A nanobody against an HPr domain-containing protein from Fictibacillus

An isoleucine on a strand near the start of the target's chain sits among the hydrophobic side chains of our starting nanobody. The target is an HPr domain-containing protein from Fictibacillus, possibly one domain of it. All structures and outcomes here are computed, and no affinity has been measured.

Target: MKNISSRSYSANGKITAAKAMSILKTAHKYKNKVFISREGMTLPAQQLASLVSFFLTLKEGESFLVIAEGRDADAFLDHLHHQFQ

Starting nanobody: QVQLQESGGGLVQAGGSLRLSCAASGSTSSIVIMGWYRQAPGKEREFVAGILRNGFPIYADSVKGRFTISRDNAKNTVYLQMNSLKPEDTAVYYCAVNALPEPRPGSTVVPSKNYWGQGTQVTVSS

Here is the predicted structure of the unmutated complex.
């Protein structure tokens, strides 16, 4: 089923370029459109530079939302869970 | 809990337009995405369009350019303007919201949950 789903995360450490790349590769593998959102700012997770910039400006403990649209959006979000622990 | 009330479905000729509305009530502060799914006879239910609280729209590829989603946050209402309708758009359209439930103590991850309306029939004749 093509659906839309989301997860809220709290920043609990530095997100690296490797983690941003993993988000892009995982999104491609699951054929999902992925968006990342925080207070007042939403962008598609399509370009590494944009993702890295998003995470580099994220404050410790700040909440952000990962949104996935496509087939198996929940499976994508479950897989991504390990990337942010 | 979130309650959803849809309206605006009906019968229209190909090339025509319809506007769907869905009002949300209850625990609406937890809603992250408001939107629409559809299910045609013999097919699985599929996402059509959604809109974030800040107004950022997300569209399925099959409707991009023809459908426009919008929301009125003061009324907790989402609208789907459907233009250039085709017989292939014939389906039951479901209002849906994606909401974040209360986090459990000690959790840094909050998975979202979907709530569904009862559906409204849209029929596009050739």
């Amino acid at each position: 089923m093509k659906n839309i789903s989301s997860r809220s995360y709290s920043a609990n450490g530095k997100i690296t370029a490797a983690k941003a790349m993993s988000i892009l590769k995982t999104a491609h593998k699951y054929k999902n459109k992925v968006f990342i959102s925080r207070e007042g700012m939403t962008l598609p997770a399509q370009q590494l530079a944009s993702l890295v910039s998003f995470f580099l400006t994220l404050k410790e403990g700040e909440s952000f939302l990962v949104i996935a649209e496509g087939r198996d959006a929940d499976a994508f979000l479950d897989h991504l869970h390990h990337q942010f622990q | 809990q979130v309650q959803l009330q849809e309206s605006g479905g009906g019968l229209v000729q190909a090339g025509g337009s319809l506007r769907l509305s869905c009002a949300a009530s209850g625990s609406t502060s937890s809603i992250v995405i408001m939107g629409w799914y559809r299910q045609a006879p013999g097919k699985e239910r599929e996402f059509v369009a959604g809109i974030l609280r800040n107004g950022f729209p997300i569209y399925a590829d099959s409707v991009k350019g023809r459908f426009t989603i919008s929301r009125d946050n003061a009324k907790n209402t989402v609208y789907l303007q459907m233009n250039s309708l085709k017989p292939e758009d014939t389906a039951v359209y479901y209002c849906a919201v994606n909401a974040l439930p209360e986090p459990r103590p000690g959790s840094t991850v909050v998975p979202s949950k979907n709530y569904w309306g009862q559906g409204t029939q849209v029929t596009v004749s050739s």

Numbering runs sequentially along each chain, without an antibody scheme. That isoleucine is target I4, touched by binder I33, F47 and I58. The binder's CDR2 covers target F35, T42 and I67, while CDR3 follows the strand through target S6, S8 and S10. Each design is built on and compared with the current lead, initially this nanobody. All substitutions are in the binder.

Q: Suppose N114Q were present. Would the nanobody be predicted to bind more poorly?

A: No, better. In CDR3, N114 only grazes target I4, whereas glutamine hydrogen-bonds to the I4 backbone and to target N3, probably thanks to its longer reach. Binder Y37 also gains a bond to N3, and binder N98 trades target S6 for the I4 backbone. This becomes the current lead.

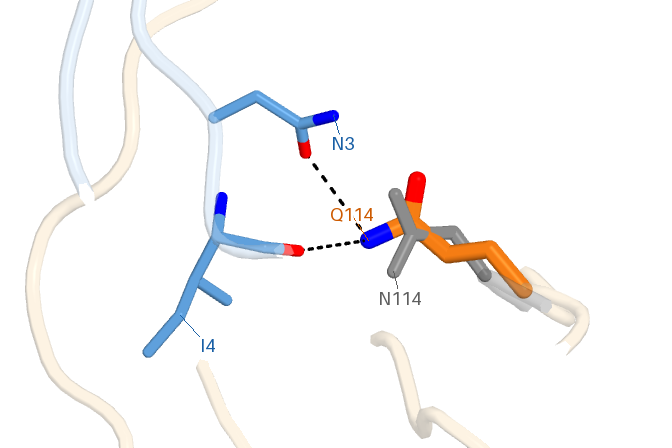
N114Q beside target N3 and I4, with the old side chain gray, the new one orange and target residues blue. Only one of the repeated predictions is pictured each time, with dashes for its possible hydrogen bonds; the text goes by what most predictions agree on, which may be fewer bonds.

Q: Is N98R+P101L+V110S predicted to be favourable or unfavourable for binding?

A: Favourable. Within CDR3, R98 keeps the bond to the target I4 backbone and also lies against target S5, hydrogen-bonding to it. Position 101 has no steady contact either way, and S110 preserves valine's backbone pairing with target S8. Binder I33 loses target I67, and binder S112 loses part of its bonding to target S6. Arginine's reach may help, but the credit cannot be divided. All three substitutions carry forward.

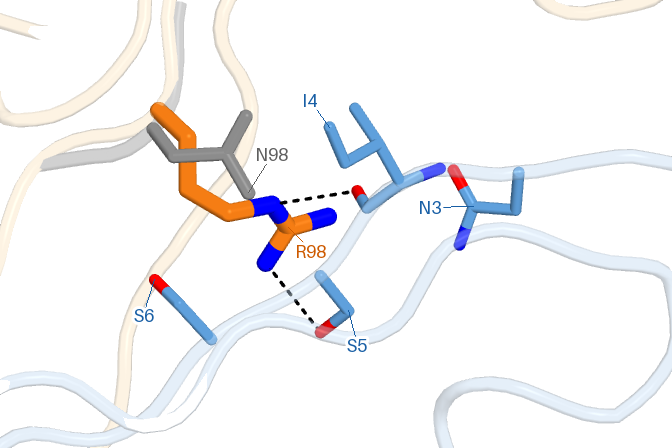
N98R with target N3, I4, S5 and S6.

Q: Is T108G worth making?

A: Not for binding; no change is expected. This CDR3 position pairs with target S10 backbone to backbone, which glycine can do as well as threonine. The current lead stays.

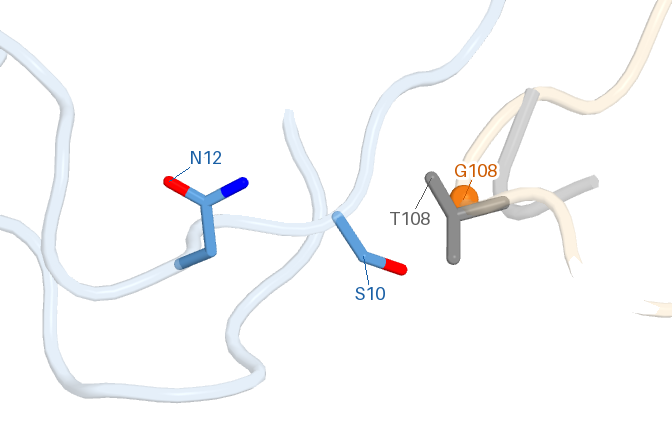
T108G with target S10 and N12.

Q: Suppose we make R98G. Would predicted binding suffer?

A: Yes. Glycine retains none of arginine's contacts with target I4 and S5, and the nanobody settles into a different pose. The side chain seems to help hold CDR3 against the strand, so R98 stays.

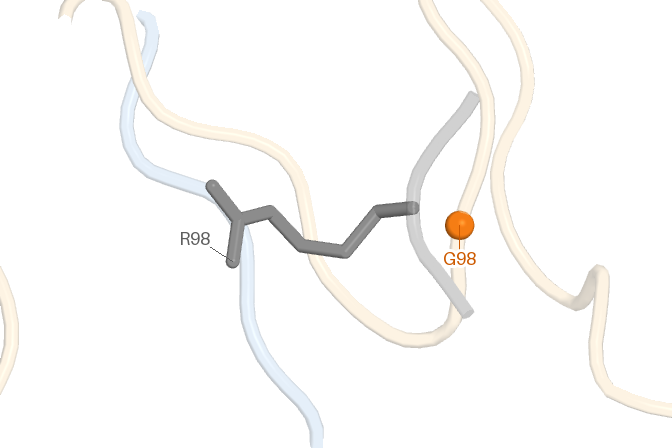
R98G, with the earlier binder laid onto the new pose and no target residue near enough to draw.

Q: Would V32T+S110G+S112E be computed as favourable or unfavourable?

A: Unfavourable. In CDR1, T32 touches target L65 as valine does, but G110 loses the backbone pairing with target S8. E112 leans on target S6 and bonds to S6 and S8, replacing serine's bond to the S6 backbone. Binder R98 switches from the target I4 backbone to S6, and binder V109 leaves target R7. CDR3 may sit less well, though no single substitution can be blamed. None is kept.

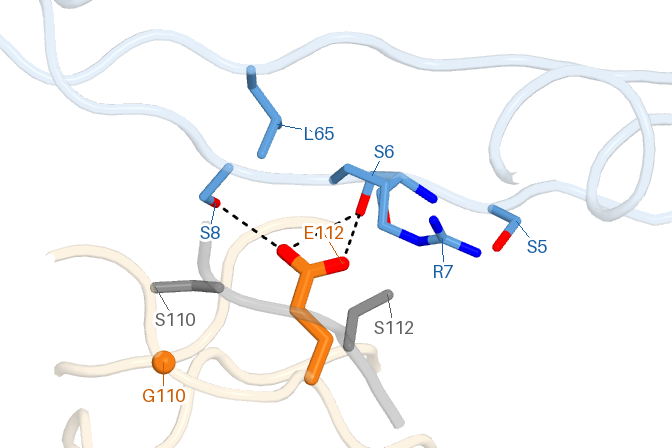
S112E and S110G with target S5, S6, R7, S8 and L65.

Q: How about I33L+F56Q+L100V? Is it worth it?

A: Probably not; predicted binding falls sharply, and no reliable complex emerges. In the current lead, I33 meets target I4, F56 covers target F35 and T42, and L100 rests on target S8. Losing an aromatic ring beside F35 could be costly, but so could reshaping the other side chains. All three are dropped.

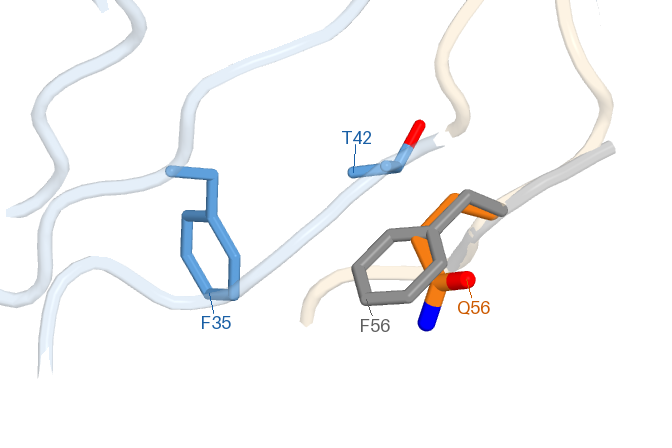
F56Q with target F35 and T42, the variant laid onto the earlier design's pose.

Q: If P111D were present, would we expect a poorer binder?

A: No, a better one. This CDR3 proline only brushes target S6 and R7, whereas aspartate forms a salt bridge with R7. Binder T108 also settles against target S10. Pairing with the arginine's positive charge is the likely benefit, and this becomes the current lead.

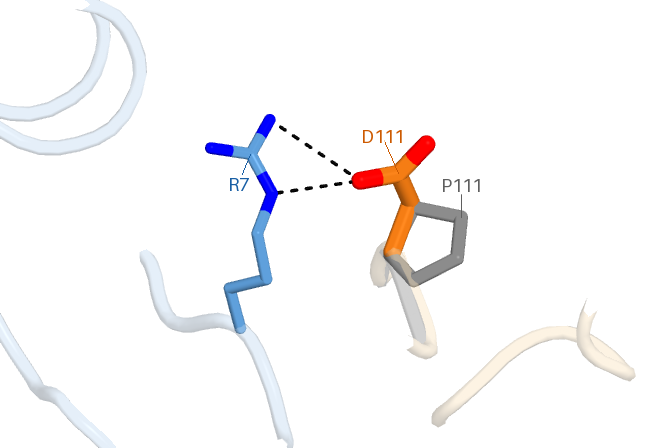
P111D beside target R7.

Q: Taken alone, is S112E favourable or unfavourable for predicted binding?

A: Unfavourable. Glutamate touches and hydrogen-bonds to target S6, but serine's bond to that residue's backbone goes. Binder R98 loses the target I4 backbone, while binder Y37 and T108 lose close contact with target N3 and S10, respectively. The larger side chain may disturb the fit along the strand. S112 stays.

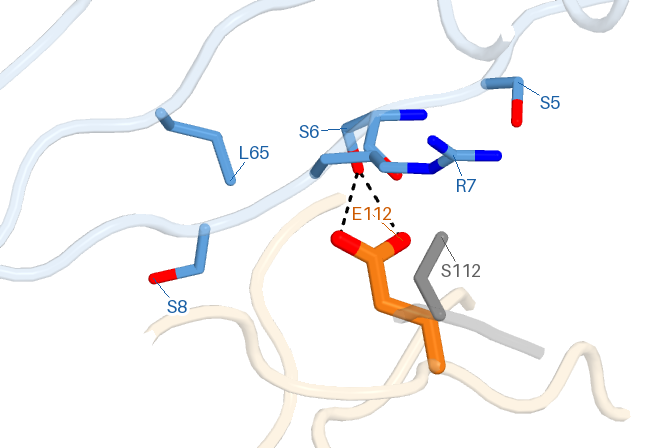
S112E with target S5, S6, R7, S8 and L65.

Q: Consider I33Q. Worth making?

A: Probably not; a large drop in binding is predicted. This CDR1 position trades hydrophobic contact with target I4 for a hydrogen bond to target S6. Binder N54 and T108 find new partners, but binder L52, I58 and Y59 lose target T42, E69 and K33, respectively. A polar amide seems a poor substitute beside I4, and we keep isoleucine.

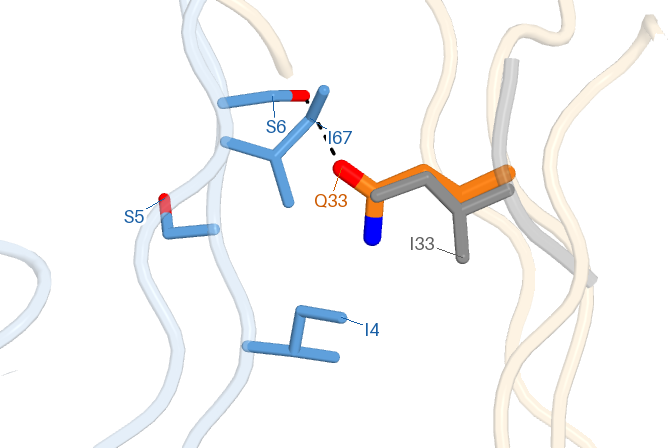
I33Q with target I4, S5, S6 and I67.

Q: Suppose I58W were present. Would modelled binding be poorer?

A: Yes, much poorer. In CDR2, tryptophan still meets target I4 and F35, but touches I67 in place of E69. Binder F47 loses its backbone pairing with target K2 and its contact with N3, and binder L52 leaves target T42. New contacts near the target's N-terminus do not compensate. The bulky ring probably displaces its neighbours, so I58 stays.

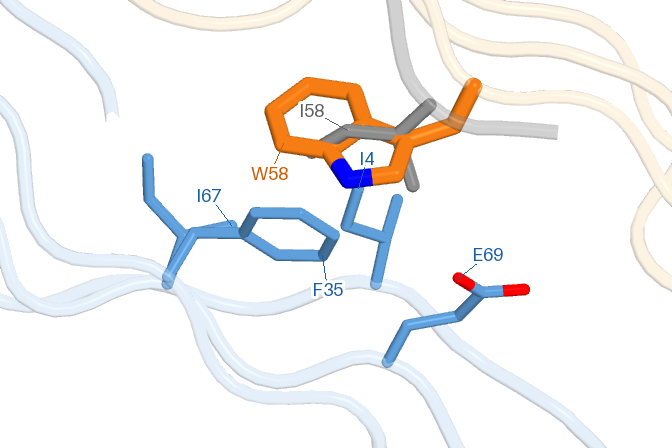
I58W with target I4, F35, I67 and E69.

Q: Do the predictions call Y59R favourable or unfavourable?

A: Neither; it looks neutral. This CDR2 residue bonds to target K33 through its own backbone, and arginine does the same. The side chain appears to matter little, and the current lead is unchanged.

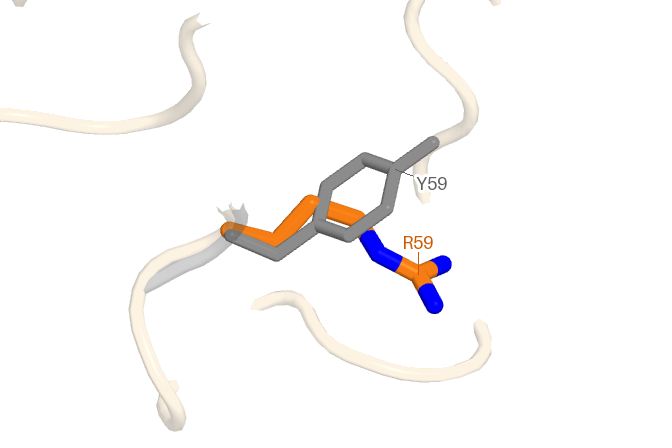
Y59R, with no target residue close enough to be drawn.

Q: Would S112R be worth it?

A: Probably not; binding is predicted to fall steeply. Arginine gives up the bond to the target S6 backbone, bonds to target S5 and forms salt bridges with target D74 and D78. However, it brings positive charge near target R7, and binder D111 loses its bridge there. Binder L52 and T108 also lose contacts. Since glutamate fares poorly too, size may matter here beyond charge. We keep serine.

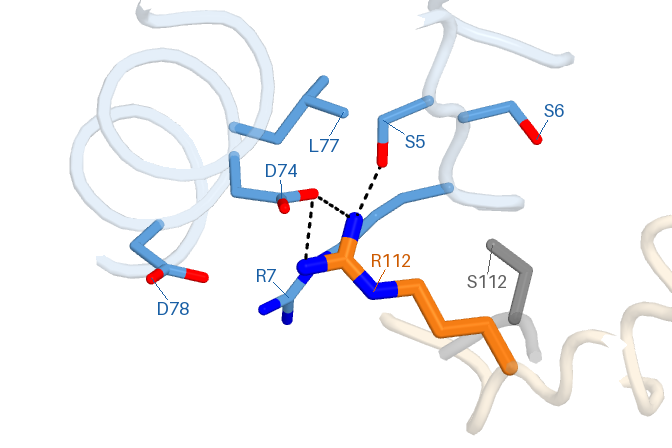
S112R with target S5, S6, R7, D74, L77 and D78.

Q: Suppose T108H were present. Would the binder be expected to weaken?

A: No, it is predicted to be about as good. Histidine touches target N12 where threonine touches S10, and the backbone pairing with S10 survives. As with glycine, that pairing seems to be what counts. The current lead stands.

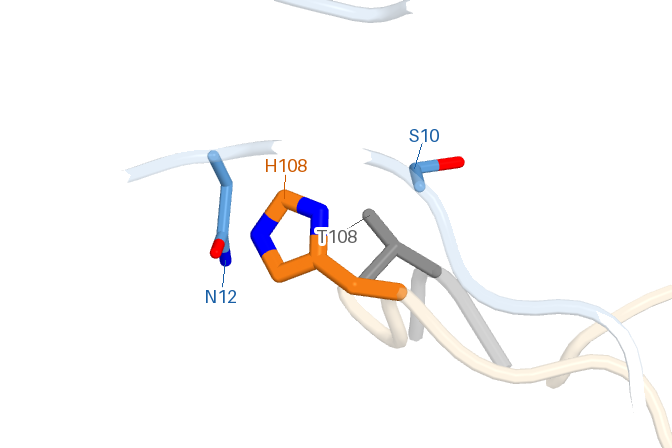
T108H with target S10 and N12.

Q: Is I33V favourable or unfavourable in the model?

A: Unfavourable, though less so than glutamine. Valine still touches target I4, so the contacts do not explain the loss. Being one carbon smaller, it may fill the space less well. I33 stays.

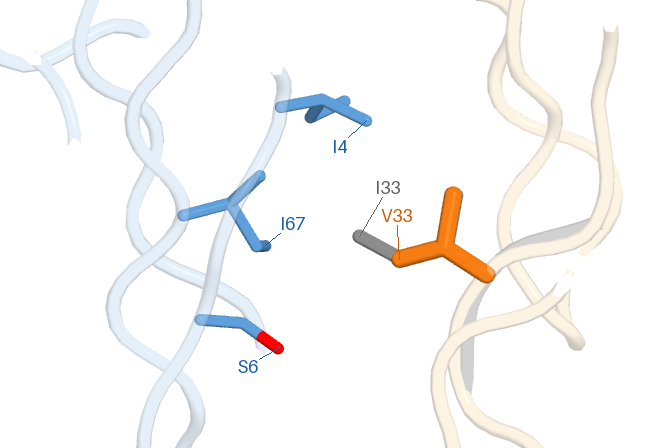
I33V with target I4, S6 and I67.

Q: And L100E, is that worth making?

A: Not for binding; the prediction is about the same. In CDR3, glutamate rests on target S8 as leucine does and adds a hydrogen bond to it, while binder S112 gains one to target S6. The cost of taking polar groups out of water may offset these bonds. It is not adopted.

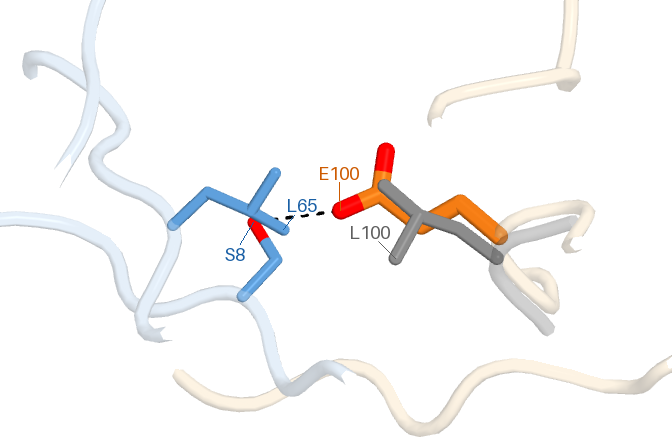
L100E with target S8 and L65.

Q: Suppose we make L52Y. Would predicted binding be poorer?

A: Yes, far poorer, with no trustworthy placement on the target. In CDR2, leucine sits against target T42 and I67. Tyrosine's ring may be too large for that space, though there are no new contacts to inspect. L52 stays.

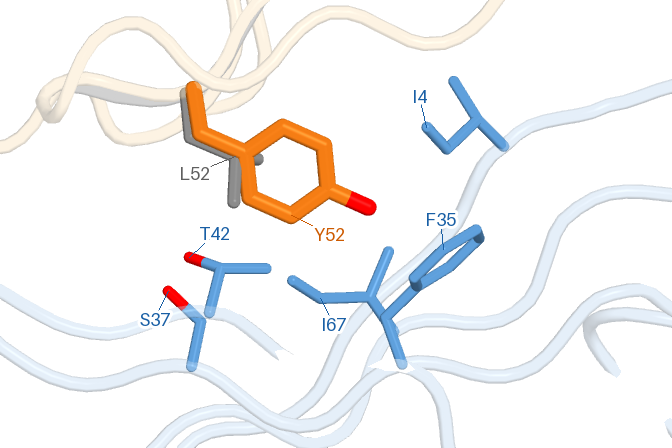
L52Y with target I4, F35, S37, T42 and I67.

The best design overall carries N98R+P101L+V110S+P111D+N114Q. It is predicted to bind far better than the start, with a confidently modelled interface, although Q114's early hydrogen bonds do not persist in that model.

Final nanobody: QVQLQESGGGLVQAGGSLRLSCAASGSTSSIVIMGWYRQAPGKEREFVAGILRNGFPIYADSVKGRFTISRDNAKNTVYLQMNSLKPEDTAVYYCAVRALLEPRPGSTVSDSKQYWGQGTQVTVSS

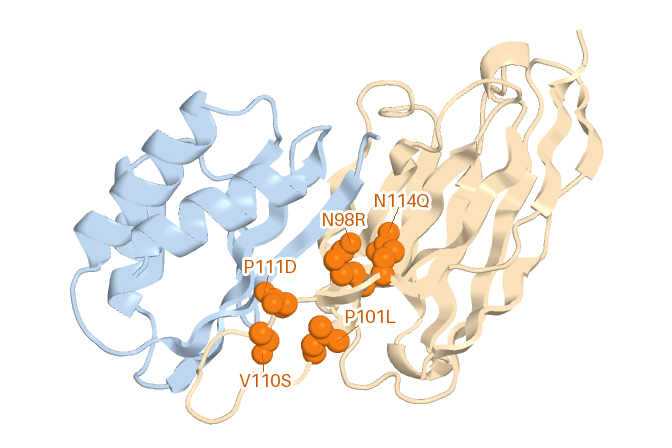
The whole final complex, with the target pale blue, the binder pale orange and side chains that differ from the start as orange spheres.

So what does this target want? Over target I4, F35, T42 and I67, the predictions favor closely fitting hydrophobic side chains: binder I33, L52 and I58, accompanied by F47 and F56. Around them, binder Y37 bonds to target N3 and I4, while binder E44 and D61 pair with target R71 and K33.

Along the target's first strand, they favor a long hydrogen-bond donor at binder position 98, an acid at 111 facing target R7, a small serine at 112, and intact backbone pairing at 108 and 110. Binder positions 59, 100 and 108 tolerate the replacements tried. The predictions argue against large aromatics at 52 or 58, a smaller or polar residue at 33, glycine at 98, and long charged side chains at 112, even when these make new contacts of their own.